The target is a response regulator from Algoriphagus, or possibly a single domain of one. Its site is a mostly helical surface with adjoining loops, where hydrophobic side chains lie near acidic ones.

Target sequence: MLPKKIIAIDDDPICILITKKLLEKSGLIGEGVSFKSFNSPREGLTHLINELSFSKGEVILILDINMPELSGFDILNEIKSEFTDNLHVFMLTSSISMAHREMANEYKLIKGYFNKPLNKESIEILKTYLSK

Starting nanobody (VHH): EVQLVESGGGLVQAGGSLGLSCSASGLVRRLNVMGWYRQAPGKQREFVARISPYGNTEYADTVKGRFTISRDNAKNTVYLQMNSLKPEDTAVYYCSSKSLRRQEYWGQGTLVTVSS

Predicted starting complex, target first:
């Protein structure tokens, strides 16, 4: 069984903490599934590329949209032509924007577009990608 | 299509050093993993080292501390510096390039012979 990874990139450390706690309480982080988070978009992108380069297991990316220096969409533009089928992206935003929702529809690798914080429905969706 | 050409192989005495290089040409993906594998006579091809597009490295246990992989992305070139060579390092060394979409390309190989 190949290991599975959840990577969160969000410049707000409180949002990262809440996300981690919700994933832990839901049992999504544990044996065979690791969690790593970054509040720097550039450091997060670098780690993501290294994980995709060497890992063969499933990767879940929980990605904030509005961040300084690099937005969530900027990060996706760096990899959208290079990604493999083992990357699944979930955008996580403080408020839903029609413009951002329309942009998200243009990315095949985006599997969900959620409001912060993760709720029961969002977590059940994440579980389906980790059960694979 | 990607073409990989290795160079730098040759005969070296045990304890010596040798540097290999591999140039990639053609439709080289910007985000690719480059690496080195080797095959000794009568043995299966084995992993030696690999390097991510952003410079993260992995090594086989048998070469850690002696071999160093590096890359120059502007030249699409990967290097393998081999120090403290042993007769057991004698092999044909193959360069590899793999995109994040898992398209994999191999060079023709360069022979390294380590004499005692």
């Amino acid at each position: 069984m190949l290991p599975k990874k959840i990577i969160a990139i969000d410049d707000d450390p409180i949002c990262i903490l809440i996300t981690k706690k919700l994933l832990e309480k839901s049992g999504l982080i544990g044996e065979g599934v690791s969690f790593k988070s970054f509040n720097s978009p550039r450091e997060g992108l670098t780690h993501l590329i290294n994980e995709l380069s060497f890992s063969k297991g499933e990767v879940i990316l929980i990605l904030d949209i509005n961040m300084p220096e690099l937005s969530g969409f900027d990060i996706l533009n760096e990899i959208k032509s290079e990604f493999t089928d083992n990357l699944h992206v979930f955008m996580l935003t403080s408020s839903i924007s029609m413009a951002h929702r329309e942009m998200a529809n243009e990315y095949k690798l985006i599997k969900g577009y959620f409001n912060k914080p993760l709720n029961k429905e969002s977590i059940e969706i994440l579980k389906t990608y980790l059960s694979k | 299509e990607v073409q990989l050409v290795e160079s730098g192989g040759g005969l070296v005495q045990a304890g010596g050093s040798l540097g290999l290089s591999c140039s990639a040409s053609g439709l080289v993906r910007r985000l690719n993993v480059m690496g080195w594998y080797r095959q000794a006579p009568g043995k299966q091809r084995e992993f030696v080292a690999r390097i991510s597009p952003y410079g993260n490295t992995e090594y086989a246990d048998t070469v850690k501390g002696r071999f160093t992989i590096s890359r120059d992305n502007a030249k699409n070139t990967v290097y393998l510096q081999m120090n403290s060579l042993k007769p057991e390092d004698t092999a044909v060394y193959y360069c590899s390039s793999k995109s994040l979409r898992r398209q994999e390309y191999w060079g023709q190989g360069t022979l390294v012979t380590v004499s005692s």

Numbering is sequential along each chain and follows no antibody scheme. At the start, the nanobody's CDR2 lies against target Thr46, Ile49, Asn50 and Phe54. CDR1 reaches target Glu78, Glu82, Ser53 and Phe54, while CDR3 meets target Leu52, Ser53, Ser55 and Glu82. All structures and binding effects here are computed, so experiments might tell a different story.

Trial 1 makes the CDR2 swaps R50M and T57I. Binder Arg50 rests against target Phe54, which Thr57 only grazes. Predicted binding is far weaker, and the model cannot place the variant reliably. Losing the arginine's contact with the ring may contribute, but the two swaps cannot be separated. The starting design remains the incumbent, the best so far and the base for the next trial.

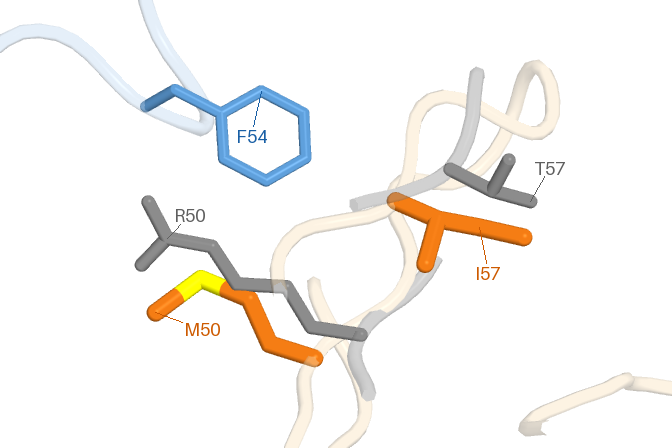
R50M and T57I beside target Phe54, with old side chains in gray, new ones in orange and target residues in blue. In every panel, a dashed line is a polar contact in that particular model; some don't hold up in repeat predictions, and the text doesn't count them.

Trial 2 makes R29K and R30Y in CDR1. Binder Arg29 forms a salt bridge with target Glu82, while Arg30 pairs with target Glu78 and hydrogen-bonds to its backbone. The swaps are predicted to be strongly deleterious, and no dependable pose emerges. Tyrosine lacks the charge and lysine has fewer hydrogen-bond donors, which probably loosens the hold on this acidic patch.

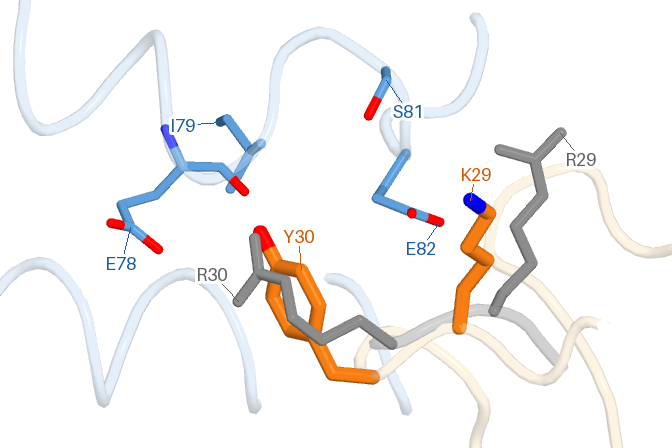
R29K and R30Y, overlaid on the earlier pose, near target Glu78 and Glu82.

Trial 3 tries S52T and P53I in CDR2. Binder Ser52 hydrogen-bonds to target Asn50 and touches Phe54, and binder Pro53 sits against target Ile49. By the model, the variant is much less likely to bind. Its placement is uncertain, but two β-branched side chains may crowd or reshape a closely fitted turn.

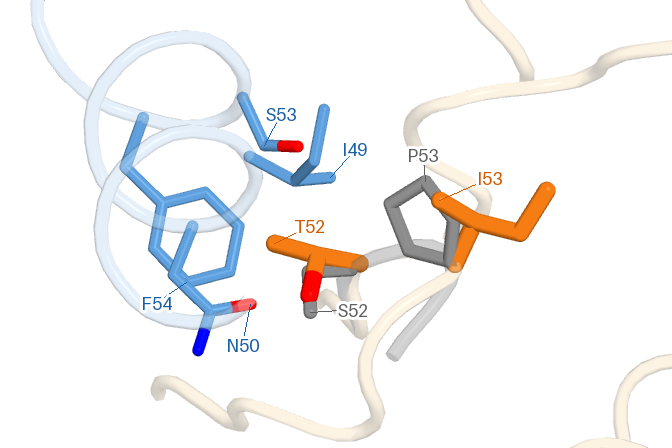
S52T and P53I, overlaid on the earlier pose, near target Ile49, Asn50 and Phe54.

Trial 4 combines L31F in CDR1 with N56Q in CDR2. The leucine touches target Glu82, and the asparagine lies against target Asn50 and Phe54. Predicted binding is stronger, and both swaps enter the incumbent. Binder Gln56 keeps the same partners, while Phe31 adds target Ile49. Extra hydrophobic contact is a plausible reason, though neither swap is tested alone.

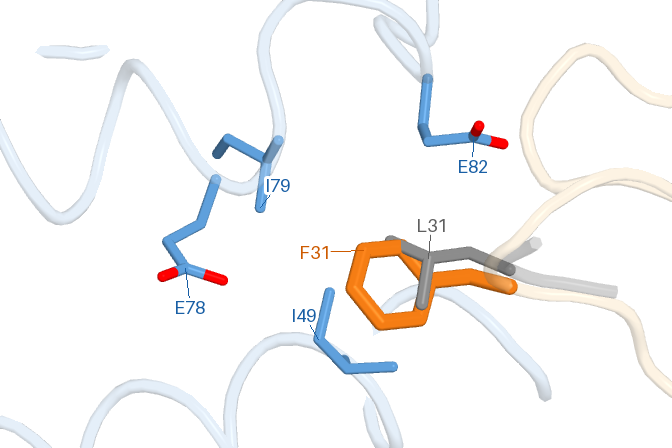
L31F among target Ile49, Glu78, Ile79 and Glu82.

Trial 5 spans all three CDRs with R30A, Q56T, E58M and R101H. Binder Arg30 pairs with target Glu78, and Gln56 meets target Asn50 and Phe54. Binder Glu58 now has no steady partner, and Arg101 brushes target Ser81 through Thr84. The set is predicted to be strongly deleterious. With no reliable pose to inspect, the deleted Arg30 salt bridge is only the leading suspect.

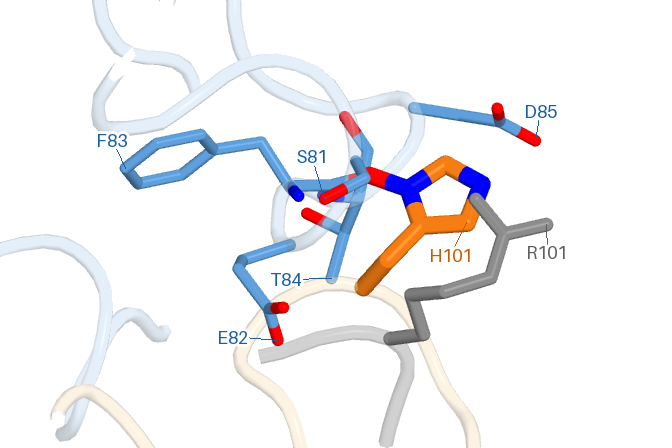
R101H beside target Ser81 through Asp85.

Trial 6 makes F31N in CDR1 and L100D in CDR3. The phenylalanine contacts target Ile49 and Glu82, and the leucine contacts target Leu52, Ser53 and Glu82. Predicted binding is much weaker, and the complex is poorly defined. Both swaps remove nonpolar surface, and the aspartate may also repel target Glu82.

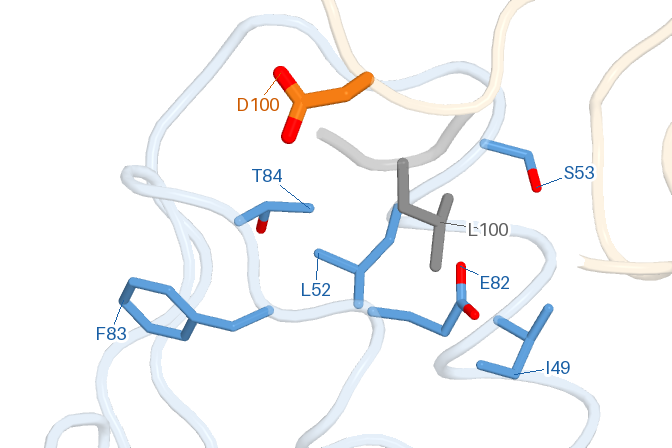
L100D, overlaid on the earlier pose, near target Leu52, Ser53 and Glu82.

Trial 7 puts I51P and Y54I into CDR2. Binder Ile51 skims target Phe54, while binder Tyr54 lies on target Thr46 and Ile49. The model finds this variant far less likely to bind and settles on no clear arrangement. Proline removes a backbone hydrogen-bond donor and could distort the strand leading into the loop, although losing the tyrosine may matter too.

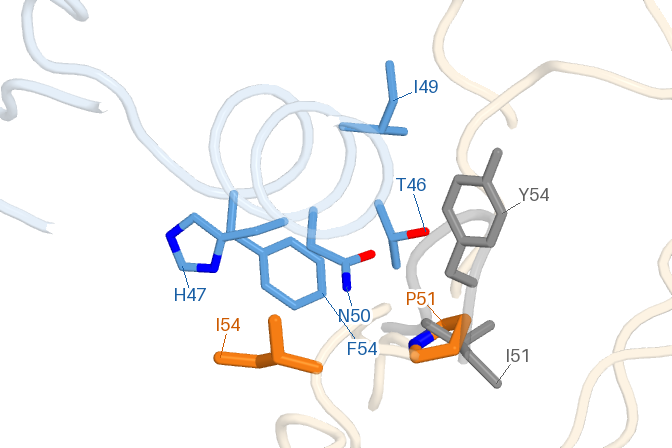
I51P and Y54I, overlaid on the earlier pose, near target Thr46, Ile49 and Phe54.

Trial 8 makes R29N and V33I in CDR1. Binder Arg29 pairs with target Glu82 and hydrogen-bonds to the backbone of Ser81, and binder Val33 touches target Ser53 and Phe54. Predicted binding is weaker. The asparagine scarcely reaches Glu82 and the isoleucine keeps only Ser53, although binder Ser52 gains packing against target Asn50. The lost charge pair and ring contact could each account for the drop.

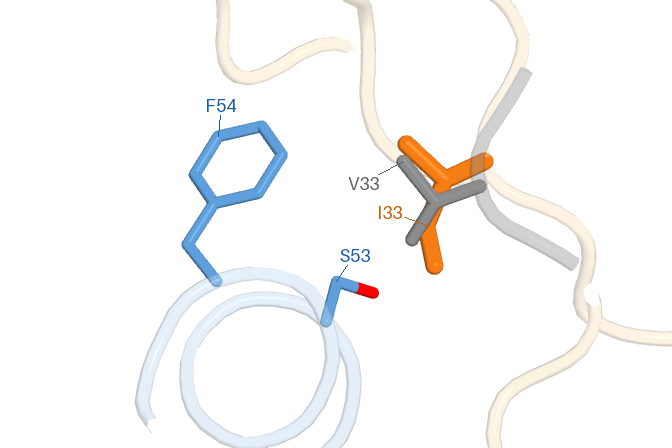
V33I beside target Ser53 and Phe54.

Trial 9 tries R50I and E58R in CDR2, where binder Arg50 leans on target Phe54 and Glu58 makes no lasting contact. The pair is predicted to be deleterious. Both new side chains touch Phe54, binder Val33 loses it, and binder Gln56 gains a hydrogen bond to target Asn50. These contacts do not readily explain the result.

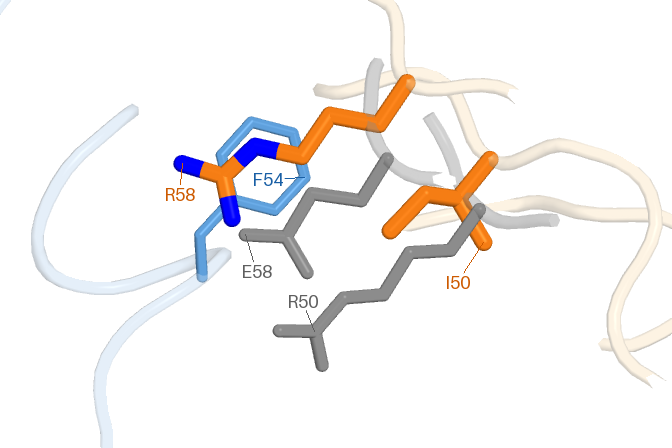
R50I and E58R around target Phe54.

Trial 10 combines F31W, S52D, Y54N and R102Y. Binder Phe31 meets target Ile49 and Glu82, Ser52 meets target Asn50 and Phe54, and Tyr54 covers target Thr46 and Ile49. In CDR3, Arg102 grazes target Ser55, Lys56 and Asn86. Predicted binding is far weaker, with no trustworthy pose. A charge at the closely fitted serine or excess bulk from tryptophan could be responsible, among other causes.

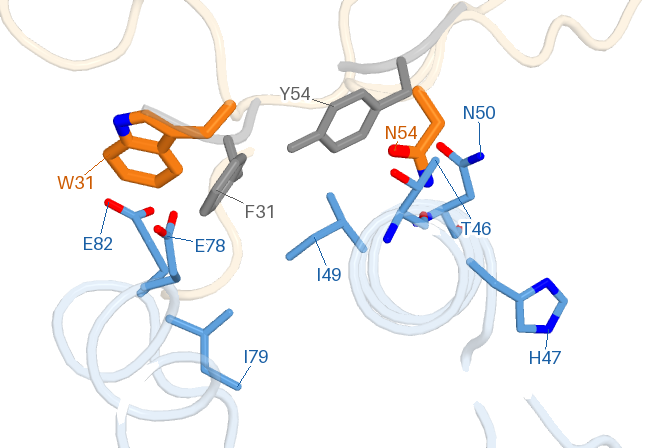
F31W and Y54N, overlaid on the earlier pose, near target Thr46, Ile49 and Glu82.

Trial 11 makes R29Q and R30F, replacing the CDR1 arginines that pair with target Glu82 and Glu78. By the model, this variant is much less likely to bind, and its position is unresolved. Neither new residue is charged, which again suggests that the acidic patch needs a positive partner.

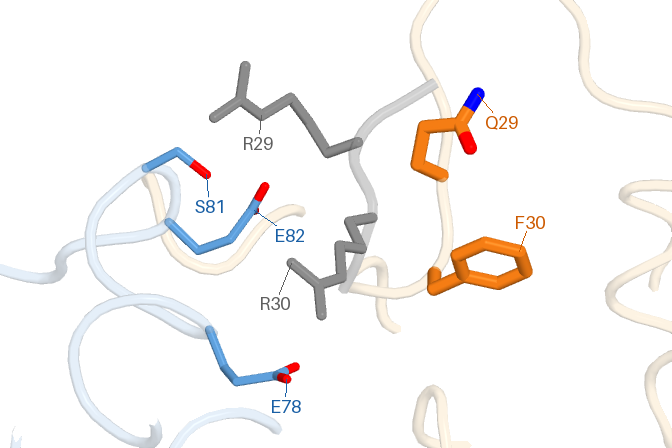
R29Q and R30F, overlaid on the earlier pose, near target Glu78, Ser81 and Glu82.

Trial 12 makes V28T, F31L and N32F in CDR1, with Y54T in CDR2. Binder Val28 and Asn32 have no steady contacts, Phe31 touches target Ile49 and Glu82, and Tyr54 touches target Thr46 and Ile49. The set is predicted to be beneficial, and all four swaps carry forward. Binder Thr28 and Phe32 still lack steady partners, and the restored Leu31 keeps both of the phenylalanine's, so reaching Ile49 needs no ring.

Binder Thr54 retains the tyrosine's contacts and adds a hydrogen bond to target Asn50. Further hydrogen bonds join binder Gln56 to Asn50, the binder's Arg30 backbone to target Glu82, and binder Arg102 to the target's Ser55 backbone. A smaller side chain or two may let the loops sit closer, but no single swap can take the credit.

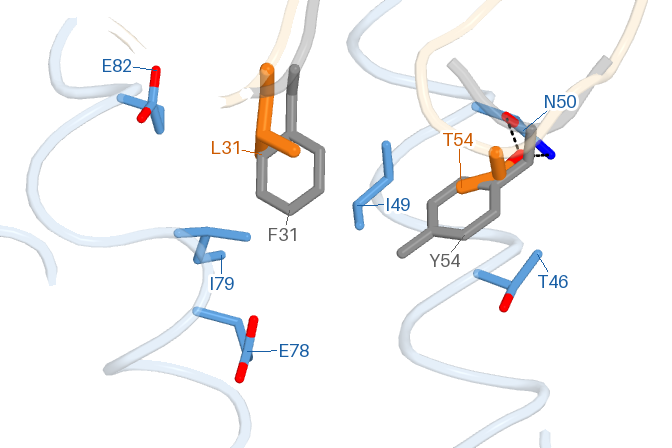
F31L and Y54T near target Thr46, Ile49, Asn50 and Glu82.

Trial 13 makes P53L, T54Y and Q56G in CDR2, with Q103E in CDR3. Binder Pro53 and Thr54 touch target Ile49, Thr54 and Gln56 hydrogen-bond to target Asn50, and binder Gln103 has no steady contact. Predicted binding is much weaker, and no convincing pose results. Tyrosine is tolerated here in earlier incumbents, so the larger problem may be a loop loosened by losing proline and gaining glycine.

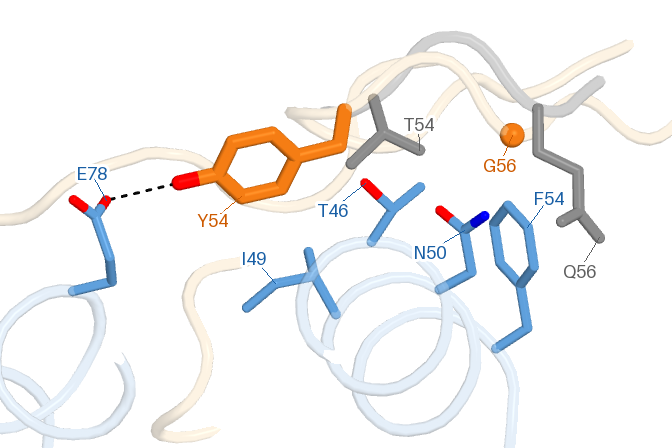
T54Y and Q56G near target Thr46, Ile49, Asn50 and Phe54.

Trial 14 pairs L31S in CDR1 with R101Q in CDR3. The leucine rests on target Ile49 and Glu82, and the arginine lightly touches target Ser81 through Thr84. The swaps are predicted to be strongly deleterious, leaving the binding mode unclear. As in trial 6, a polar residue at binder position 31 may cost hydrophobic contact, though both trials also alter CDR3.

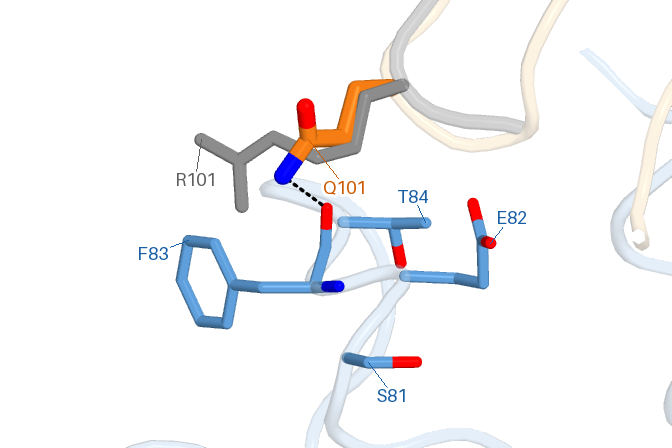
R101Q beside target Ser81 through Thr84.

Trial 15 makes Q56A in CDR2 and Q103E in CDR3. Binder Gln56 hydrogen-bonds to target Asn50 and lies against it and Phe54, while binder Gln103 has no regular partner. By the model, the variant is more likely to bind, and it becomes the incumbent. The alanine keeps only Phe54, the glutamate makes no steady contact, and binder Arg29 stops packing against target Glu82. The contacts do not explain the gain, but the glutamine's hydrogen bond appears dispensable.

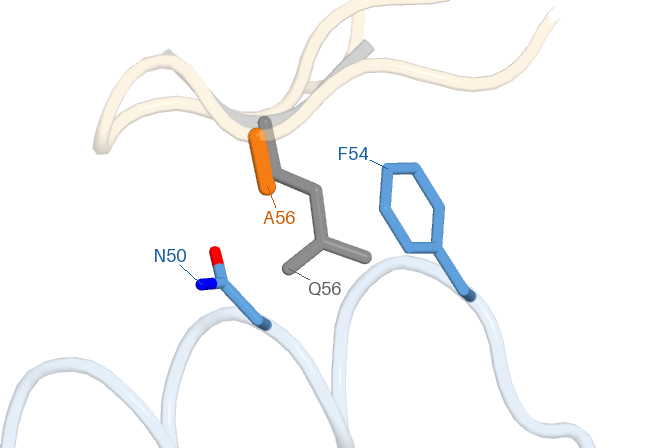
Q56A beside target Asn50 and Phe54.

The best design overall comes from trial 15: EVQLVESGGGLVQAGGSLGLSCSASGLTRRLFVMGWYRQAPGKQREFVARISPTGATEYADTVKGRFTISRDNAKNTVYLQMNSLKPEDTAVYYCSSKSLRREEYWGQGTLVTVSS

It differs from the start by V28T, N32F, Y54T, N56A and Q103E. Its predicted binding is far stronger than the starting design's, and its interface is modelled with moderate confidence.

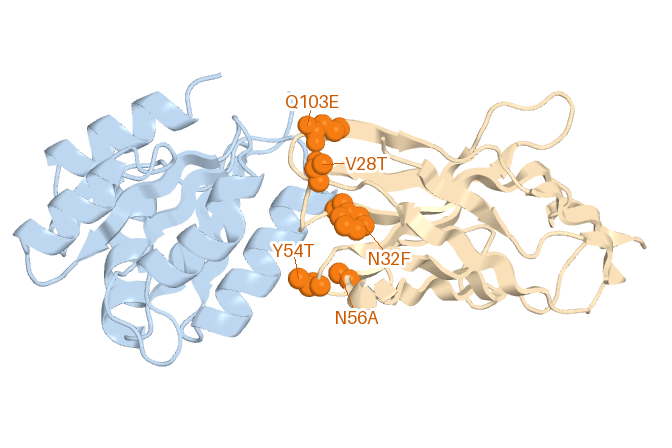
The whole final complex, with the target in pale blue, the binder in pale orange and side chains that differ from the start as orange spheres.

The predictions favor a binder that meets the target's acidic patch with positive charge and covers its hydrophobic side chains, although every preference is inferred from grouped swaps. In CDR1, that means Arg30 facing target Glu78, and leucine or phenylalanine at position 31 against target Ile49 and Glu82. In CDR3, it means the nonpolar Leu100 against target Leu52, Ser53 and Glu82. CDR2 does best with compact Ser52, Pro53, Thr54 and Ala56, whose hydroxyl-bearing members hydrogen-bond to target Asn50, and with Arg50 resting on target Phe54. The predictions disfavor combinations that replace the CDR1 arginines or Arg50, put polar residues at binder positions 31 or 100, enlarge Ser52, or add or remove a proline in CDR2.